# Mutating an antibody against a phage transcription regulator

The target is the negative regulator of transcription from a Mu-like Escherichia phage.

Target sequence: MHMNKRTNRQDWHRADIVAELRKRNMSLAELGRSNHLSSSTLKNALDKRYPKAEKIIADALGMTPQDIWPSRY

Starting antibody Fv, with heavy (H:) and light (L:) chains each numbered sequentially: VH: EVQLVQSGAEVKKPGESLKISCKGSGYTDDDYRMGWVRQMPGKGLEWMGMINLFLSTIRYSPSFQGQVTISADKSITTAYLQWSSLKASDTAMYYCARVPYIGSPPEEKPWGQGTLVTVSS VL: DIVMTQTPLSSPVTLGQPASISCRSSQSLSFLLGINLVSWLQQRPGQPPRLLIYKASNRFSGVPDRFSGSGAGTDFTLKISRVEAEDVGVYYCMQTFLLPRTFGGGTKVEIK

The predicted pose of the binder on its target:
């Protein structure tokens, strides 16, 4: 069974997203700088749909945006 | 049906340039990643780097940074591995592989057939 | 980079007997919700690698049930319950937690 089919309405908690970035020695601020976006732009993706920022964060974690925010997709 | 098809075997001399290719077909998703793996004769597998074809981002293993160039042409779903000046130590089999996202199921046939590169005087 | 230490280097096995391959990572491969990001690959002579196990314990489609993966954190094991002639080849663990991905040194399984 594909993992998302039973849990596709449960978005990751923002604390879990930040924690997984930290395991990889990353922060939203650093990720924003390396992709020429402000840290507030990336932080906004934690609260609301923001496709480009979502793809940047998800790729850093090896995930798709749908994996992290299934309710948005 | 999905597959990765790599360019044919190469025999080169030290100092020559080379660009090998890996073409994907049958894949329907827009957002995927392609990795390159080296296997020196009689040795194990070594991760060289990866390109995200949608984002056009490239990540190299440190030991390959500056030694090769990874690139892609999304319009023909093809990734490339390129040397500006080959060394005899570049003699190896080179595989390409699709790199699935963690939340996605593994794909069938995610590895290309390999491209043998022989570099000798 | 995450170092993957794989043992043994060679595993000669009598047909029908079990084989066990160990892989130890230099740091935890545990992802959110206890998912362990390690895969096991099989490379038969003259062939590209083939996925056997992903996320430490999930058998890929078409892989015989004599192959099983286990482990968590930094210690992982691939077991073949009864080795068959078609199982000859080199087996690799691969961590998929960080970039660059890294492989164990490989274990050659052969029939004695």
């Amino acid at each position: 069974m594909h993992m998302n089919k039973r849990t596709n309405r449960q978005d990751w908690h923002r604390a879990d997203i930040v924690a997984e970035l930290r395991k990889r020695n990353m922060s939203l601020a650093e990720l924003g700088r390396s992709n020429h976006l402000s840290s507030s732009t990336l932080k906004n993706a934690l609260d609301k749909r923001y496709p480009k920022a979502e793809k940047i964060i998800a790729d850093a974690l090896g995930m798709t945006p749908q994996d992290i925010w299934p309710s948005r997709y | 049906e999905v597959q990765l098809v790599q360019s044919g075997a190469e025999v080169k001399k030290p100092g020559e340039s080379l660009k090998i290719s890996c073409k994907g077909s049958g894949y329907t998703d827009d957002d995927y990643r392609m990795g390159w793996v080296r296997q020196m004769p009689g040795k194990g597998l070594e991760w060289m780097g990866m390109i995200n074809l949608f984002l056009s981002t490239i990540r190299y293993s440190p030991s390959f940074q500056g030694q090769v160039t990874i690139s892609a042409d999304k319009s023909i779903t093809t990734a490339y591995l390129q040397w500006s000046s080959l060394k005899a130590s570049d003699t190896a089999m080179y595989y390409c592989a699709r790199v699935p996202y963690i939340g996605s199921p593994p794909e069938e046939k995610p590895w290309g057939q390999g491209t043998l590169v022989t570099v000798s005087s | 980079d995450i170092v993957m230490t794989q043992t043994p280097l060679s595993s000669p096995v009598t047909l029908g007997q079990p084989a066990s391959i160990s892989c130890r990572s230099s740091q935890s491969l545990s992802f959110l919700l206890g998912i362990n990001l390690v895969s096991w690959l099989q490379q038969r002579p003259g062939q590209p690698p083939r996925l056997l196990i992903y996320k430490a314990s999930n058998r890929f489609s078409g892989v015989p049930d004599r192959f099983s993966g286990s482990g968590a954190g930094t210690d992982f094991t691939l077991k073949i319950s009864r080795v068959e002639a078609e199982d000859v080849g080199v087996y690799y663990c691969m961590q998929t937690f960080l970039l660059p991905r890294t492989f164990g040194g490989g274990t050659k399984v052969e029939i004695k």

However plausible they look, all structures and binding effects here are computed rather than measured.

## 1. F to H at position L:31

Is this variant expected to bind better or worse than the starting design, our first baseline?

Prediction: About the same. In CDR-L1, L:F31 rests against the target's W12, E20, R24 and M63. The smaller histidine keeps only W12 and M63, while H:Y101 gains a hydrogen bond to target D59. The losses and gains may cancel, and the baseline stays.

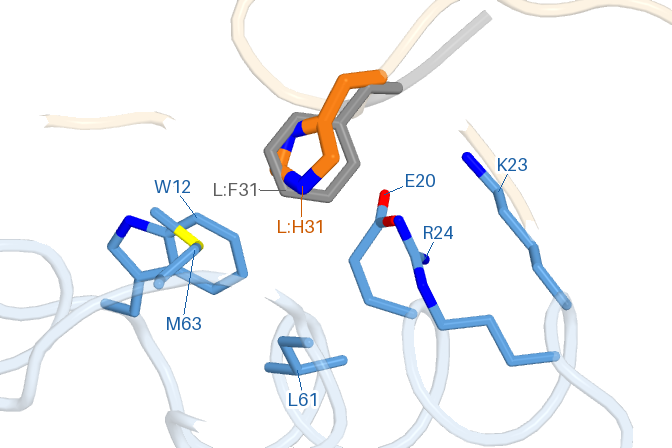
F to H at L:31, with the old side chain in gray, the new one in orange, and target residues including W12, E20, R24 and M63 in blue. Dashes in these pictures mark polar contacts in a single prediction; some don't hold up in repeat predictions, and the text doesn't count them.

## 2. I to Y at position L:35

How should this variant rank against the baseline?

Prediction: Level with it. Neither side chain makes lasting contact with the target from this CDR-L1 position. Elsewhere, H:Y101 gains a hydrogen bond to target D59, and L:L32 leaves target D16. Isoleucine stays.

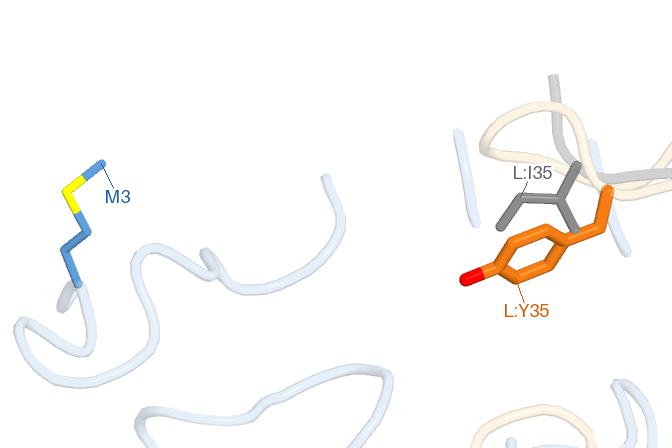
I to Y at L:35, shown with target M3.

## 3. F to M at position L:31

Does this mutation weaken the modelled interaction?

Prediction: No, it tightens it. Methionine keeps the contacts with target W12 and M63 and gives up E20 and R24. Histidine touched the same pair without benefit, so a flexible, nonpolar chain may suit these hydrophobic residues better than a polar ring does. This variant becomes the baseline.

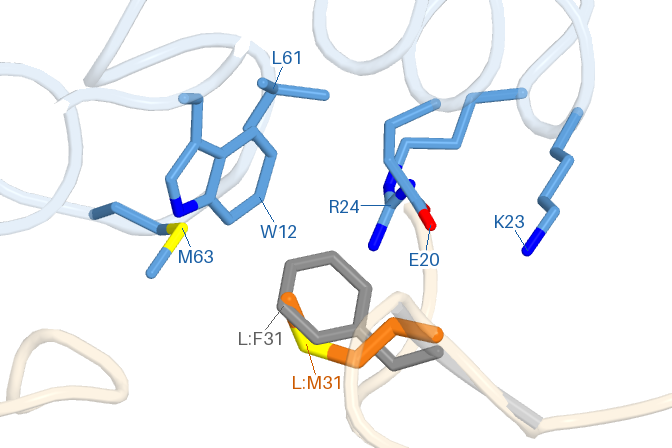
F to M at L:31, among target W12, E20, R24 and M63.

## 4. Y to S at position H:101

Does this mutation help, hurt or make no difference?

Prediction: It hurts. In CDR-H3, H:Y101 lies across target G62, M63 and T64 and hydrogen-bonds to D59. Serine trades all this for a hydrogen bond to target D67. The antibody shifts, and H:I102 loses its backbone hydrogen bond with target G62, although H:R33 gains a bond there. The broad ring probably helps seat the loop, and tyrosine stays.

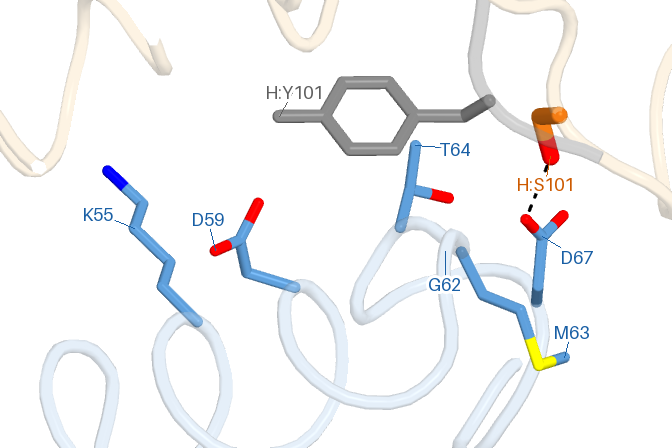
Y to S at H:101, with target D59, G62, M63, T64 and D67.

## 5. I to Y at position H:102

Is predicted binding tighter, looser or the same?

Prediction: Much looser. H:I102 sits against target G62 and M63, its backbone hydrogen-bonded to that of G62. With tyrosine, the antibody cannot be placed reliably, so there are no new contacts to interpret. The ring may be too large for such a close approach. The mutation is dropped.

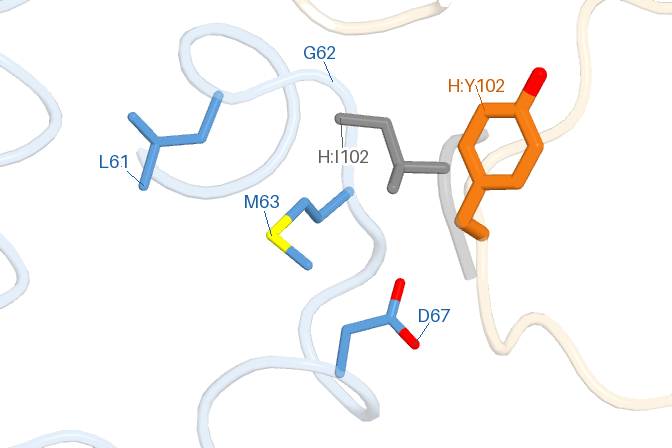
I to Y at H:102, with target L61, G62, M63 and D67.

## 6. G to L at position H:103

Does this variant retain, exceed or fall short of the baseline's computed binding?

Prediction: It exceeds it. Glycine, lacking a side chain, only grazes target R6 and D67. Leucine reaches from CDR-H3 to settle against target M63 and D67, plausibly burying more of that methionine's nonpolar surface. H:L103 joins L:M31 in the baseline.

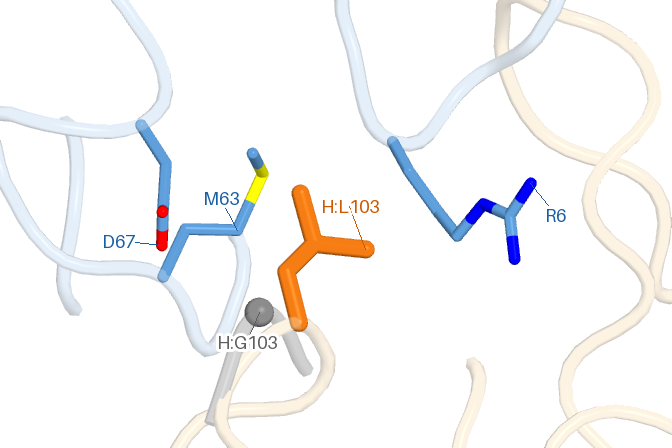
G to L at H:103, with target R6, M63 and D67.

## 7. I to Y at position L:35, revisited

Is this variant expected to bind the target better or worse than the updated baseline?

Prediction: Neither, it is about the same. Isoleucine has no consistent partner, and tyrosine merely brushes target R9. L:L33 also meets R9, and H:D30 forms a salt bridge with target K55, without a net benefit. The position seems peripheral, and the baseline is unchanged.

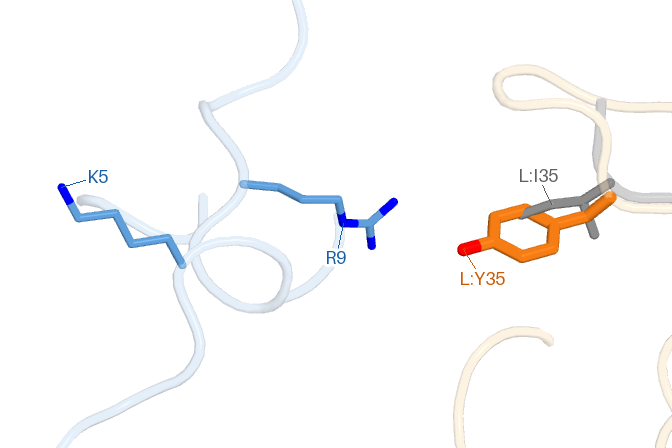
I to Y at L:35, with target K5 and R9.

## 8. F to Q at position L:97

Where does this variant rank relative to the baseline?

Prediction: Level with it. In CDR-L3, L:F97 leans on target K23 and R24 and makes a backbone hydrogen bond to R24. Glutamine hardly reaches R24, and the antibody repositions. New polar links, from H:D30 to target K55 and from H:R33 and H:Y101 to target D59, may compensate. Phenylalanine stays.

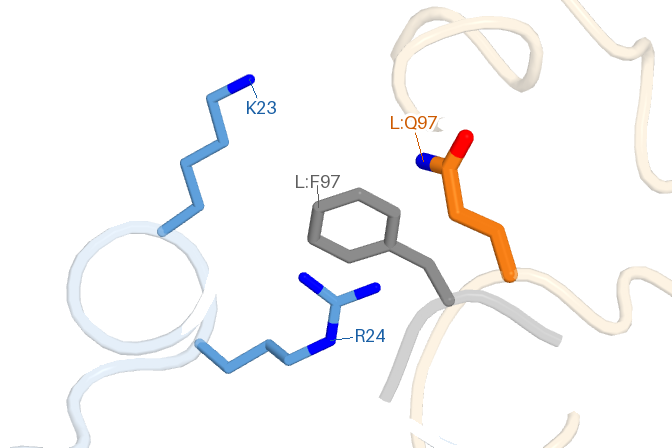
F to Q at L:97, with target K23 and R24.

## 9. F to R at position H:54

Does this mutation weaken the predicted interaction?

Prediction: No, it is essentially unaffected. In CDR-H2, H:F54 lies against target K55. Arginine puts a positive charge near that lysine, which is normally unfavorable. New contacts from H:S104 and H:P105 to the target's H2 may offset the cost. The baseline stands.

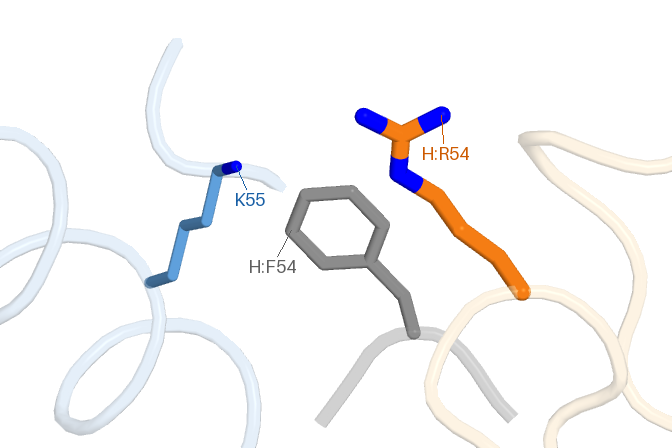
F to R at H:54, beside target K55.

## 10. M to W at position L:31

What is the verdict on modelled binding: tighter, looser or the same?

Prediction: The same. In this comparison methionine touches target W12, whereas the bulky tryptophan touches M63. The antibody moves, taking H:I102 and H:L103 off M63, while H:R33 and H:N52 gain contacts with target D59. This looks like an even trade, and methionine stays.

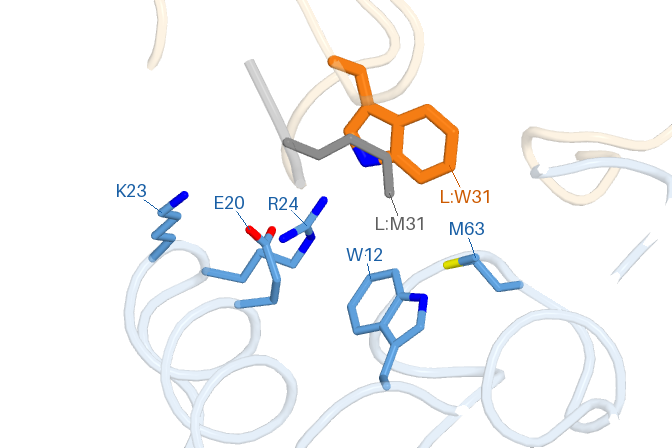
M to W at L:31, among target W12, E20, R24 and M63.

## 11. I to V at position H:102

Does this variant match, exceed or fall short of the baseline's predicted binding?

Prediction: It exceeds it. Valine, one carbon smaller, preserves the backbone hydrogen bond with target G62 and the contact with M63, but no longer presses against G62. Given the tyrosine result, this suggests a tight space that favors a compact side chain. H:V102 enters the baseline.

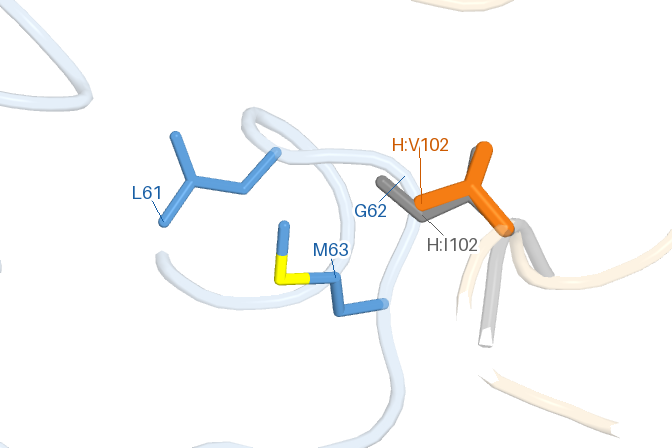
I to V at H:102, with target L61, G62 and M63.

## 12. S to V at position L:30

Should we expect this variant to bind better or worse than the baseline?

Prediction: About the same. Polar serine and nonpolar valine both only skim target K23, so this CDR-L1 side chain probably contributes little. New contacts from H:Y101 to target G62 and from H:S104 to the target's H2 bring no clear advantage. Serine stays.

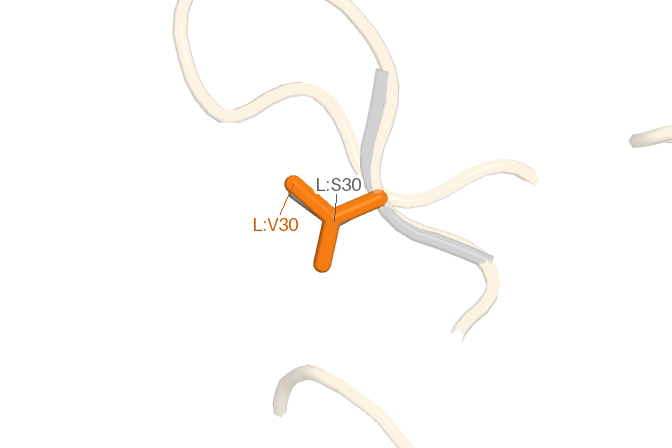
S to V at L:30, with no target residue near enough to draw.

## 13. F to W at position H:54

Does this variant rank above, below or level with the baseline?

Prediction: Level. Tryptophan covers target K55 as phenylalanine does. H:D30 picks up contacts with the target's M1 and H2, while H:D31 loses its salt bridge to K55. The larger ring is not carried forward.

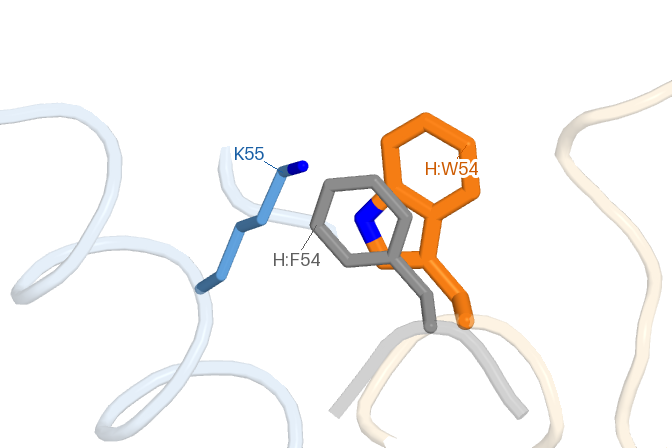
F to W at H:54, beside target K55.

## 14. M to L at position L:31

Does this mutation weaken the computed interaction?

Prediction: Yes, greatly. Leucine keeps target M63 but exchanges W12 for E20. Next door, L:L32 loses its contact with target D16 and its backbone hydrogen bond to E20, and H:D31 loses its salt bridge to target K55. Other variants gave up W12, D16 or that salt bridge without harm, so the lost hydrogen bond is the likelier cause. Leucine's branched shape may displace the loop, though the contacts do not fully explain so large a drop. Methionine stays.

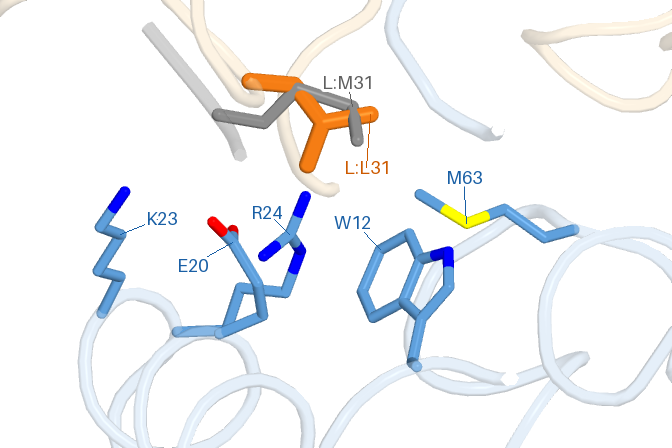
M to L at L:31, among target W12, E20, R24 and M63.

## What this target wants from a binder

The best design combines F to M at L:31, G to L at H:103 and I to V at H:102. It is predicted to bind far better than the start, with a confidently modelled interface.

Final sequence: VH: EVQLVQSGAEVKKPGESLKISCKGSGYTDDDYRMGWVRQMPGKGLEWMGMINLFLSTIRYSPSFQGQVTISADKSITTAYLQWSSLKASDTAMYYCARVPYVLSPPEEKPWGQGTLVTVSS VL: DIVMTQTPLSSPVTLGQPASISCRSSQSLSMLLGINLVSWLQQRPGQPPRLLIYKASNRFSGVPDRFSGSGAGTDFTLKISRVEAEDVGVYYCMQTFLLPRTFGGGTKVEIK

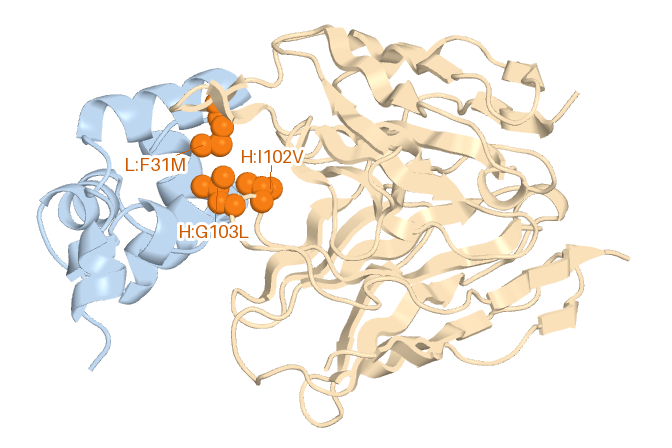
The final complex, with the target in pale blue, the binder in pale orange and the mutated side chains as orange spheres.

The predictions favor well-fitted nonpolar side chains around target M63. In CDR-H3, that means tyrosine's ring at H:101, compact valine at H:102 with its backbone bonded to target G62, and leucine at H:103. In CDR-L1, they favor flexible methionine at L:31 against target W12 and M63, with the backbone of L:L32 bonded to target E20.

Around this core, H:D31 and H:R33 form modelled salt bridges with target K55 and D59, respectively, and H:N52 hydrogen-bonds to D59, though none of these positions was mutated. H:54, L:30, L:35 and L:97 tolerate the substitutions tried without gaining from them. The predictions argue against shrinking H:101 to serine, enlarging H:102 to tyrosine, or treating leucine as a safe substitute for methionine at L:31.